Side-chain preferences of a minibinder against cytochrome c553

A phenylalanine set among prolines and valines marks the site considered here on cytochrome c553 from Gammaproteobacteria. The surface is largely nonpolar, although it also presents a lysine, an aspartate and a loop tyrosine. All structures and binding effects described below are computational predictions, and none has been measured.

Target sequence: MHKWIYLLPLLVAAWGHQAKAADIEAGQAKAVVCAACHGVAGKAMLPNYPHLAGQQPAYLLKQLKAFKDGSRQEPLMAPFMVPLTEADMENLAAYYSSLR

Starting sequence of the 93-residue minibinder: QSILEQQVMQLLGLLSLLENPDFDDDEELKSMIMEMFIALMKYIFKDFLKQKNDKEAKKLQKKFKKAKKKGDSEEMMKIAKKLIKVVKKALAQ

Structure prediction before any mutation:
Amino acid sequence: MHKWIYLLPLLVAAWGHQAKAADIEAGQAKAVVCAACHGVAGKAMLPNYPHLAGQQPAYLLKQLKAFKDGSRQEPLMAPFMVPLTEADMENLAAYYSSLR
Amino acid sequence: QSILEQQVMQLLGLLSLLENPDFDDDEELKSMIMEMFIALMKYIFKDFLKQKNDKEAKKLQKKFKKAKKKGDSEEMMKIAKKLIKVVKKALAQ
């Protein structure tokens, strides 16, 4: 028991030192639900939906957060924001911004 | 197109993803899709019943709340398919 106490602080320190950057592959995996409206490659197939491919990651993240907290109101986006975590939004923004 | 028409298309898309066996091994993704589905169902019930006092939709909403409380995903998806029929019929008028 006491031997493992020293390992716990090391894990916490390593975790904090390696704060996660956005993960494009994790974003791509969850983008499958976005593709119905925004297209598989971030190019929307419906005229009222914006292309997401190549947008700046900070802009995409700002918009995702605004949809989630309700400061940008869109009834068609709102249900899809419900399960998205902060990490999910960061990863989605990185994925779509990485597309041509 | 009306918001309800677009919400029905979104619901059909989510049902297709939930029924796709290619995702059966990805529990995190399926859980996320199920949460989106539940949220979308709540929005459709709210929007439709605000526009039309539909007796069948009210009955489906009550059944959906029970199925959600039990975690009965199959029953929730069956109710969604019935709701799509009810909404499409109303929009055709």
């Amino acid at each position: 028991m006491h031997k493992w106490i020293y390992l716990l602080p090391l894990l916490v320190a390593a975790w904090g030192h390696q704060a996660k950057a956005a993960d494009i592959e994790a974003g791509q995996a969850k983008a499958v639900v976005c593709a119905a409206c925004h297209g598989v490659a971030g190019k929307a197939m419906l005229p009222n939906y914006p292309h997401l491919a190549g947008q700046q990651p900070a802009y995409l993240l700002k918009q995702l957060k605004a949809f989630k907290d309700g400061s940008r109101q869109e009834p068609l986006m709102a249900p899809f924001m419900v399960p998205l975590t902060e990490a999910d939004m960061e990863n989605l923004a990185a994925y779509y911004s990485s597309l041509r | 197109q009306s918001i309800l028409e677009q919400q029905v298309m979104q619901l059909l898309g989510l049902l297709s993803l939930l029924e796709n066996p290619d995702f059966d091994d990805d529990e995190e993704l399926k859980s996320m899709i199920m949460e989106m589905f539940i949220a979308l169902m709540k929005y459709i019930f709210k929007d439709f019943l605000k526009q039309k006092n539909d007796k069948e939709a009210k009955k489906l909403q009550k059944k959906f709340k029970k199925a959600k409380k039990k975690g009965d995903s199959e029953e929730m998806m069956k109710i969604a398919k019935k709701l799509i029929k009810v909404v499409k019929k109303a929009l055709a008028q």

The binder engages mainly through its first two helices. From helix 1, Gln6 hydrogen-bonds to target Tyr49, Gln10 hydrogen-bonds to the backbone of target Leu76, and Leu17 rests on target Val33. From helix 2, Glu28 pairs with target Lys30, Met32 and Met36 cover the patch around target Val33, Phe80 and Pro83, and Ala39, Leu40 and Tyr43 gather at target Pro79. Mutations always refer to the binder, and each variant is compared with the parent sequence, the best design up to that point.

With Q6N/E28K/L40R, the modelled interface deteriorates sharply. No reliable binding arrangement emerges, so only the old contacts offer clues. The variant shortens the hydrogen-bond partner of target Tyr49, places a positive charge opposite target Lys30, and replaces a leucine against target Pro79 with arginine. Any of these could contribute.

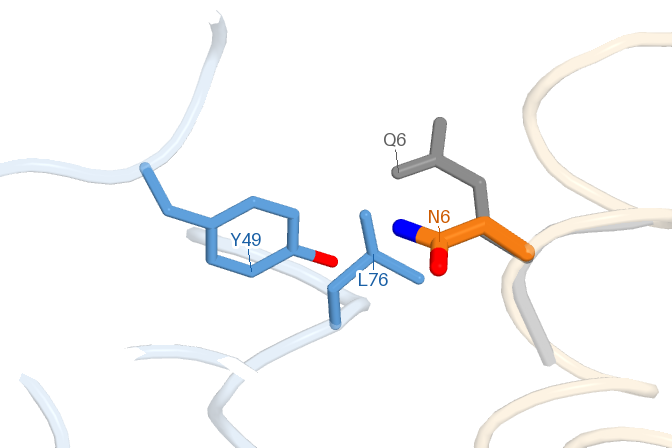
Q6N is laid onto the parent's pose beside target Tyr49 and Leu76, with the old side chain gray, the new one orange and target residues blue. Only one of the repeated predictions is pictured each time, with dashes for its possible hydrogen bonds; some don't hold up in repeat predictions, and the text doesn't count them.

M32F, in helix 2, is predicted to be advantageous and enters the parent sequence. The ring keeps the methionine's contacts with target Lys30 and Val33 and exchanges Pro83 for Leu84. Elsewhere, binder Ile3 reaches target Pro75 and binder Leu17 reaches target Val32, while binder Ile33 leaves target Val33. A broad, rigid side chain plausibly fills this nonpolar patch better than a flexible one.

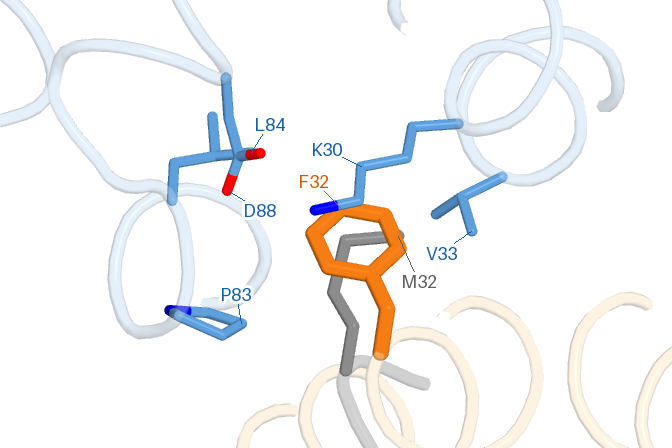
M32F is shown with target Lys30, Val33, Pro83 and Leu84.

Q10L/F32L/M36L greatly decreases predicted affinity. The binder can no longer be placed with confidence. Leucine cannot form the hydrogen bond that Gln10 makes to the target Leu76 backbone, and both helix 2 mutations reshape the surface facing target Val33, but their separate effects are unresolved.

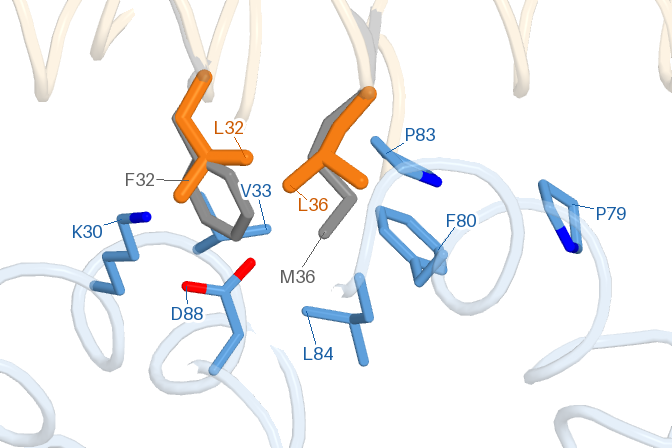
F32L and M36L are laid onto the parent's pose near target Val33, Phe80, Pro83 and Leu84.

Y43R, further along helix 2, is predicted to be damaging. Tyrosine lies against target Ala78 and Pro79, whereas arginine retains only Pro79. Binder Ile3 and Met36 also lose their contacts with target Pro75 and Leu84, respectively. An aromatic face probably suits this uncharged surface better than a long cationic chain.

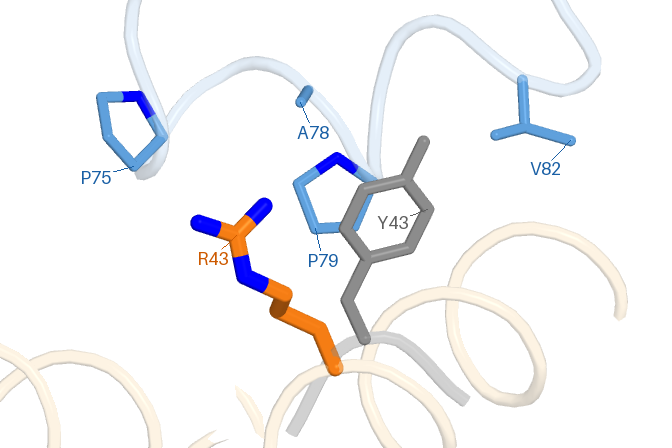
Y43R appears beside target Ala78, Pro79 and Val82.

With M36I, the modelled interface improves, and the mutation is carried forward. Isoleucine at this helix 2 position still touches target Val33, Phe80 and Pro83 but gives up Leu84, while binder Phe32 gains target Pro83. The benefit may come from a compact, less flexible side chain that fits better beside the ring.

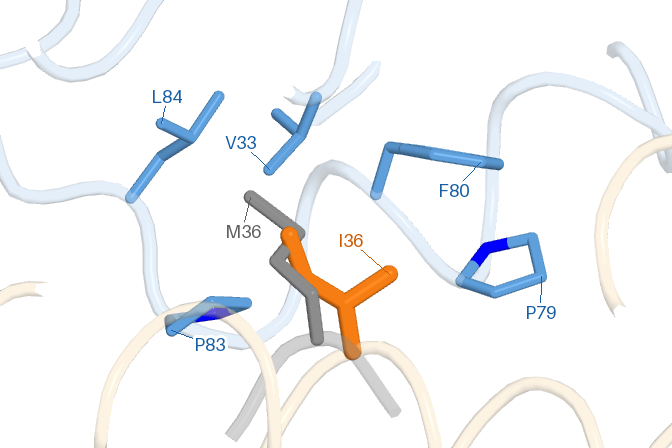
M36I is shown among target Val33, Phe80, Pro83 and Leu84.

G13Y leaves predicted affinity essentially unchanged and is not retained. Where glycine in helix 1 has no lasting contact, tyrosine hydrogen-bonds to the backbone of target Val32 and lies against Val33 and Ala36. Binder Met9, however, loses the contacts it makes in the parent sequence with target Leu46 and Tyr49, which may offset the gain.

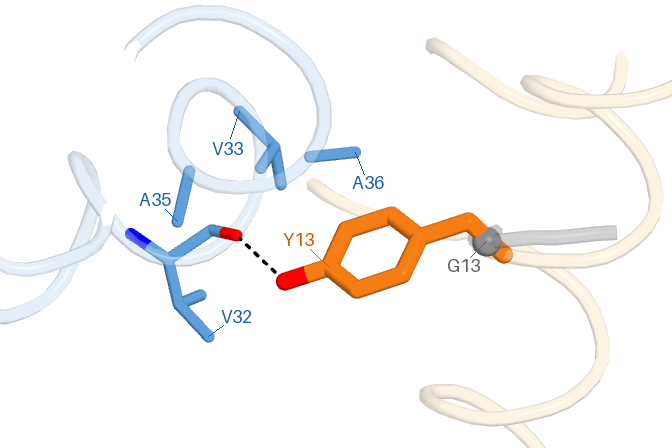
G13Y is shown with target Val32, Val33 and Ala36.

Q6H, also in helix 1, is predicted to be tolerated without benefit, so glutamine stays. Histidine preserves the hydrogen bond to target Tyr49 and the contact with Leu76, and adds packing against the tyrosine, while binder Leu29 leaves target Val32. Either polar side chain appears able to serve here.

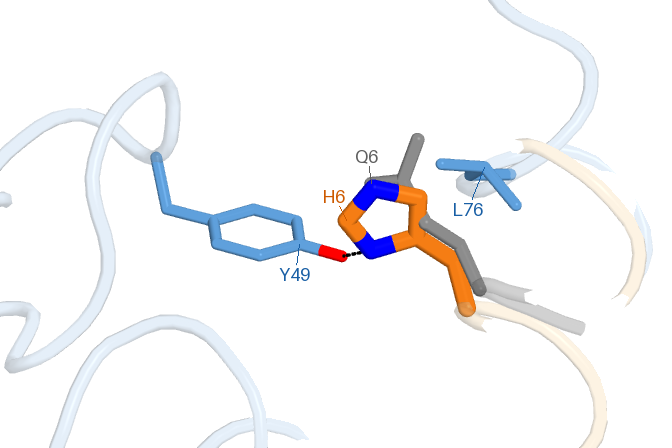
Q6H appears next to target Tyr49 and Leu76.

The combination Q6F/L29D/I36V is predicted to be severely damaging. It yields no dependable model of the complex. Phenylalanine cannot keep the hydrogen bond to target Tyr49, aspartate puts charge where Leu29 of helix 2 rests on target Lys30 and Val32, and valine offers less bulk to target Phe80. No single mutation can be assigned the loss.

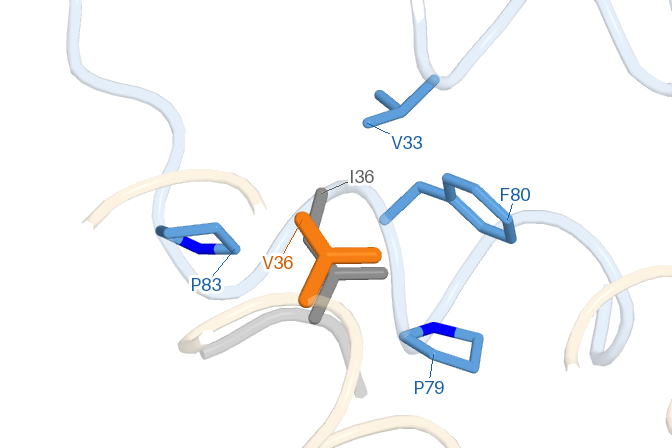
I36V is shown with target Val33, Pro79, Phe80 and Pro83.

Under Q6M, predicted affinity decreases. Methionine touches target Tyr49 and Leu76 but makes no hydrogen bond, and binder Met9 loses target Leu46 and Tyr49. Since histidine keeps the bond and is tolerated, a polar partner for the tyrosine seems more useful than packing alone.

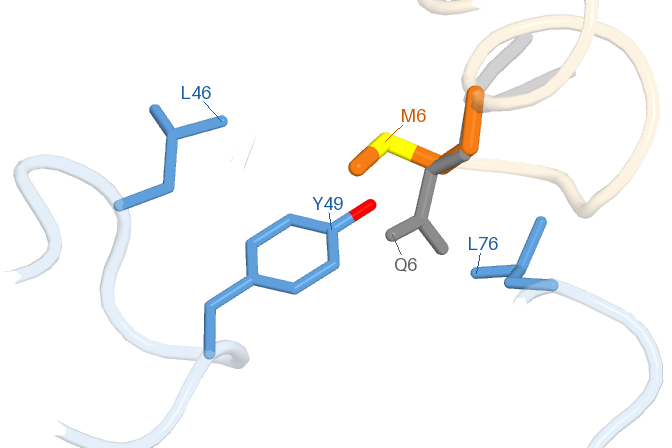
Q6M is shown near target Leu46, Tyr49 and Leu76.

The reversion F32M makes the modelled interface deteriorate markedly. Methionine still meets target Lys30, Val33 and Pro83 but misses Leu84, and binder Leu29 loses target Lys30. With isoleucine now at position 36, neither side chain covers target Leu84, which may explain why the penalty is so large.

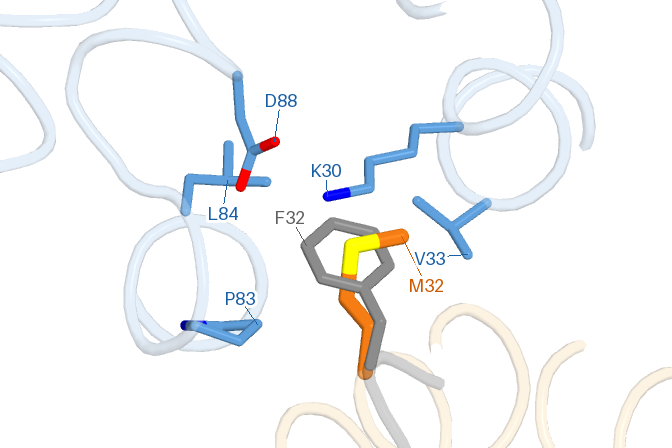
F32M appears with target Lys30, Val33, Pro83 and Leu84.

F32D brings a large decrease in predicted affinity. Aspartate forms a salt bridge with target Lys30 and keeps Pro83, but abandons Val33 and Leu84, while binder Met9 and Leu17 also lose contacts. An ion pair apparently cannot repay the lost nonpolar burial, and the nearby target Asp88 may further disfavor an acid.

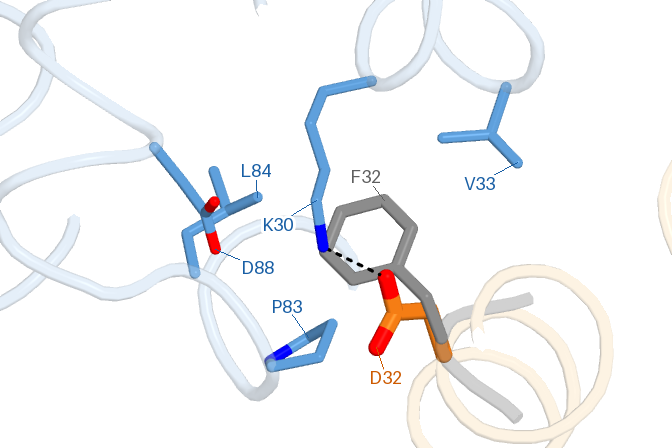
F32D is shown with target Lys30, Val33, Pro83, Leu84 and Asp88.

L17S, in helix 1, is predicted to be strongly damaging. Leucine covers target Val32 and Val33, whereas serine makes no persistent contact, and binder Met9 again parts from target Leu46 and Tyr49. The adjacent valines probably need a hydrophobic partner long enough to reach them.

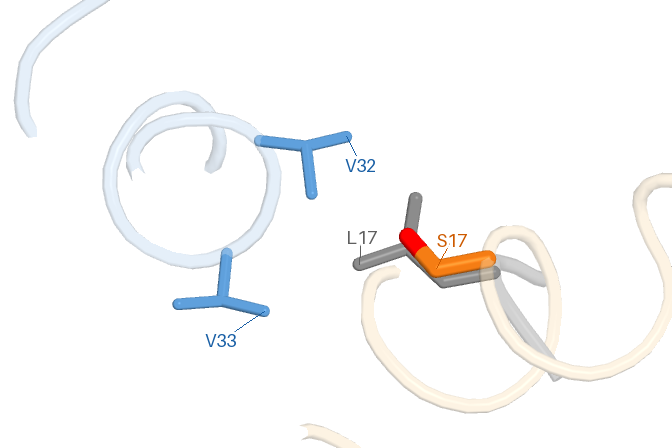
L17S is shown opposite target Val32 and Val33.

With I3L/M9F/G13Y, predicted affinity increases, and all three helix 1 mutations join the parent sequence. Leu3 adds target Pro75 to the existing Leu76 contact. Position 9 trades target Leu46 and Tyr49 for Ala36, and Tyr13 again bonds to the target Val32 backbone while touching Val33 and Ala36. Because G13Y alone is neutral, the gain seems to require at least one of its companions, although their shares cannot be separated.

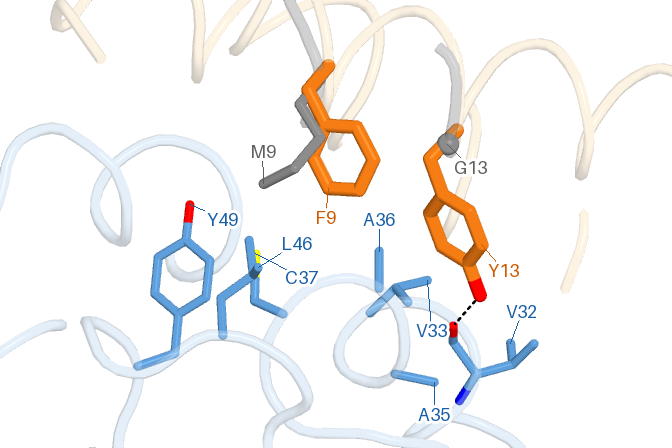
M9F and G13Y are shown with target Val32, Val33, Ala36, Leu46 and Tyr49.

Y13W is predicted to be tolerated, with no clear change, and tyrosine is kept. Tryptophan maintains the hydrogen bond to the target Val32 backbone and the contact with Ala36. It loses target Val33, while Phe23 in the binder's loop settles against target Val32. Both aromatic hydrogen-bond donors therefore seem to fit.

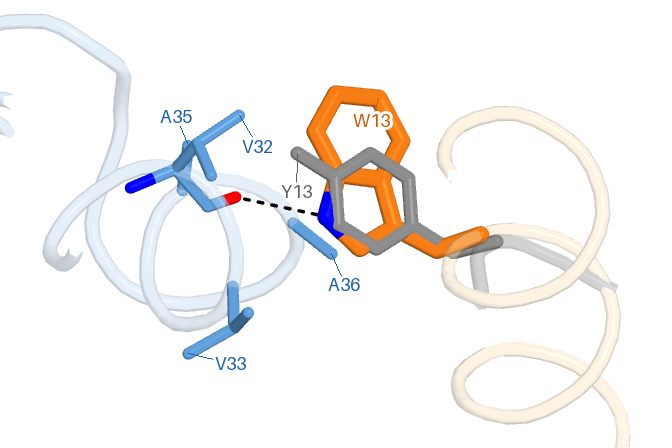
Y13W appears beside target Val32, Val33 and Ala36.

For F23S/F32A/A39Y, the modelled interface deteriorates severely. The binder's position on the target becomes uncertain. Binder Phe23 only grazes target Val32 in the parent sequence, whereas Phe32 spans target Lys30, Val33, Pro83 and Leu84. Earlier variants make removal of the latter ring a likely cause, but this combination does not isolate it.

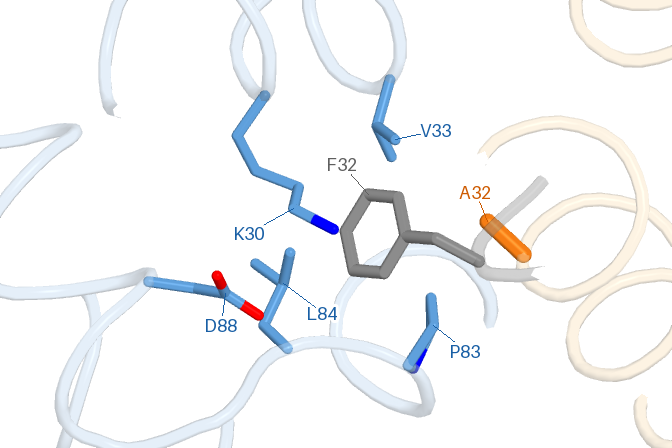
F32A is shown with target Lys30, Val33, Pro83 and Leu84.

A39Y on its own decreases predicted affinity. Alanine and tyrosine at this helix 2 position both touch target Pro79 and Val82, so the contacts do not explain the result. The helix may simply approach too closely to accommodate a large ring comfortably.

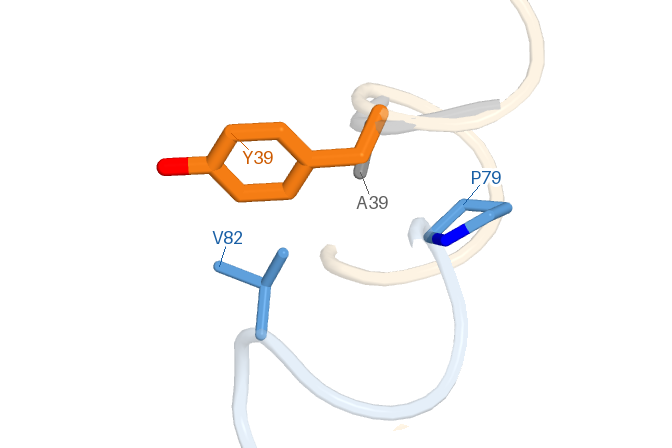
A39Y is shown against target Pro79 and Val82.

F9V is predicted to be damaging. Phenylalanine reaches from helix 1 to target Ala36, while valine has no stable contact with the target. Its shorter reach is the simplest explanation, and its lower helix propensity may add to the cost.

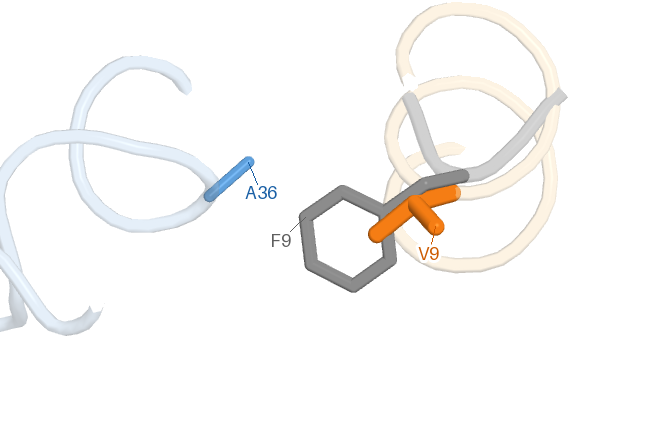
F9V is shown with target Ala36.

The best design overall carries I3L/M9F/G13Y/M32F/M36I. Its interface is modelled with confidence, and its predicted binding is far better than that of the starting design.

Final sequence: QSLLEQQVFQLLYLLSLLENPDFDDDEELKSFIMEIFIALMKYIFKDFLKQKNDKEAKKLQKKFKKAKKKGDSEEMMKIAKKLIKVVKKALAQ

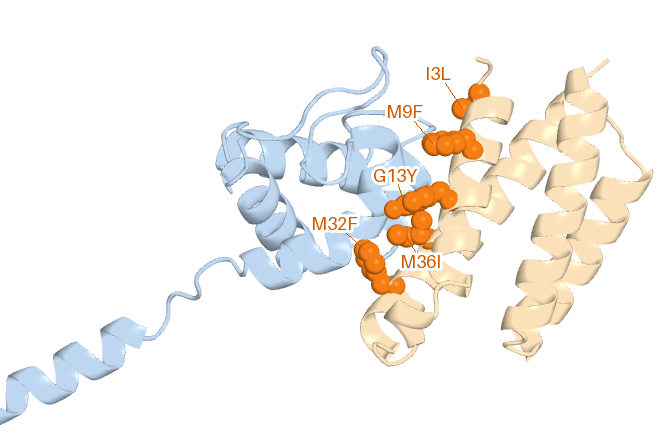
The final complex is shown with the target pale blue, the binder pale orange and the side chains that differ from the start as orange spheres.

The predictions favor a binder that covers the target's nonpolar patch with well-fitted hydrophobic side chains. The clearest preferences are for phenylalanine at binder position 32, reaching from target Val33 to Leu84, and leucine at 17, over target Val32 and Val33. Along helix 2, they also favor isoleucine at 36 against target Phe80, with a small residue at 39 and an aromatic one at 43 around target Pro79. Along helix 1, position 6 does best as a hydrogen-bond partner for target Tyr49, either glutamine or histidine. Binder Leu3, Phe9 and Tyr13 are favored as a group, with tryptophan an equal alternative at 13.

Binder Gln10, Glu28, Leu29 and Leu40 also contact the target and are prudent to keep, although none is mutated alone. The predictions argue against replacing the rings at 32 or 43 with charged residues, shortening the side chains at 9 or 17, adding bulk at 39, and giving up the hydrogen bond at 6.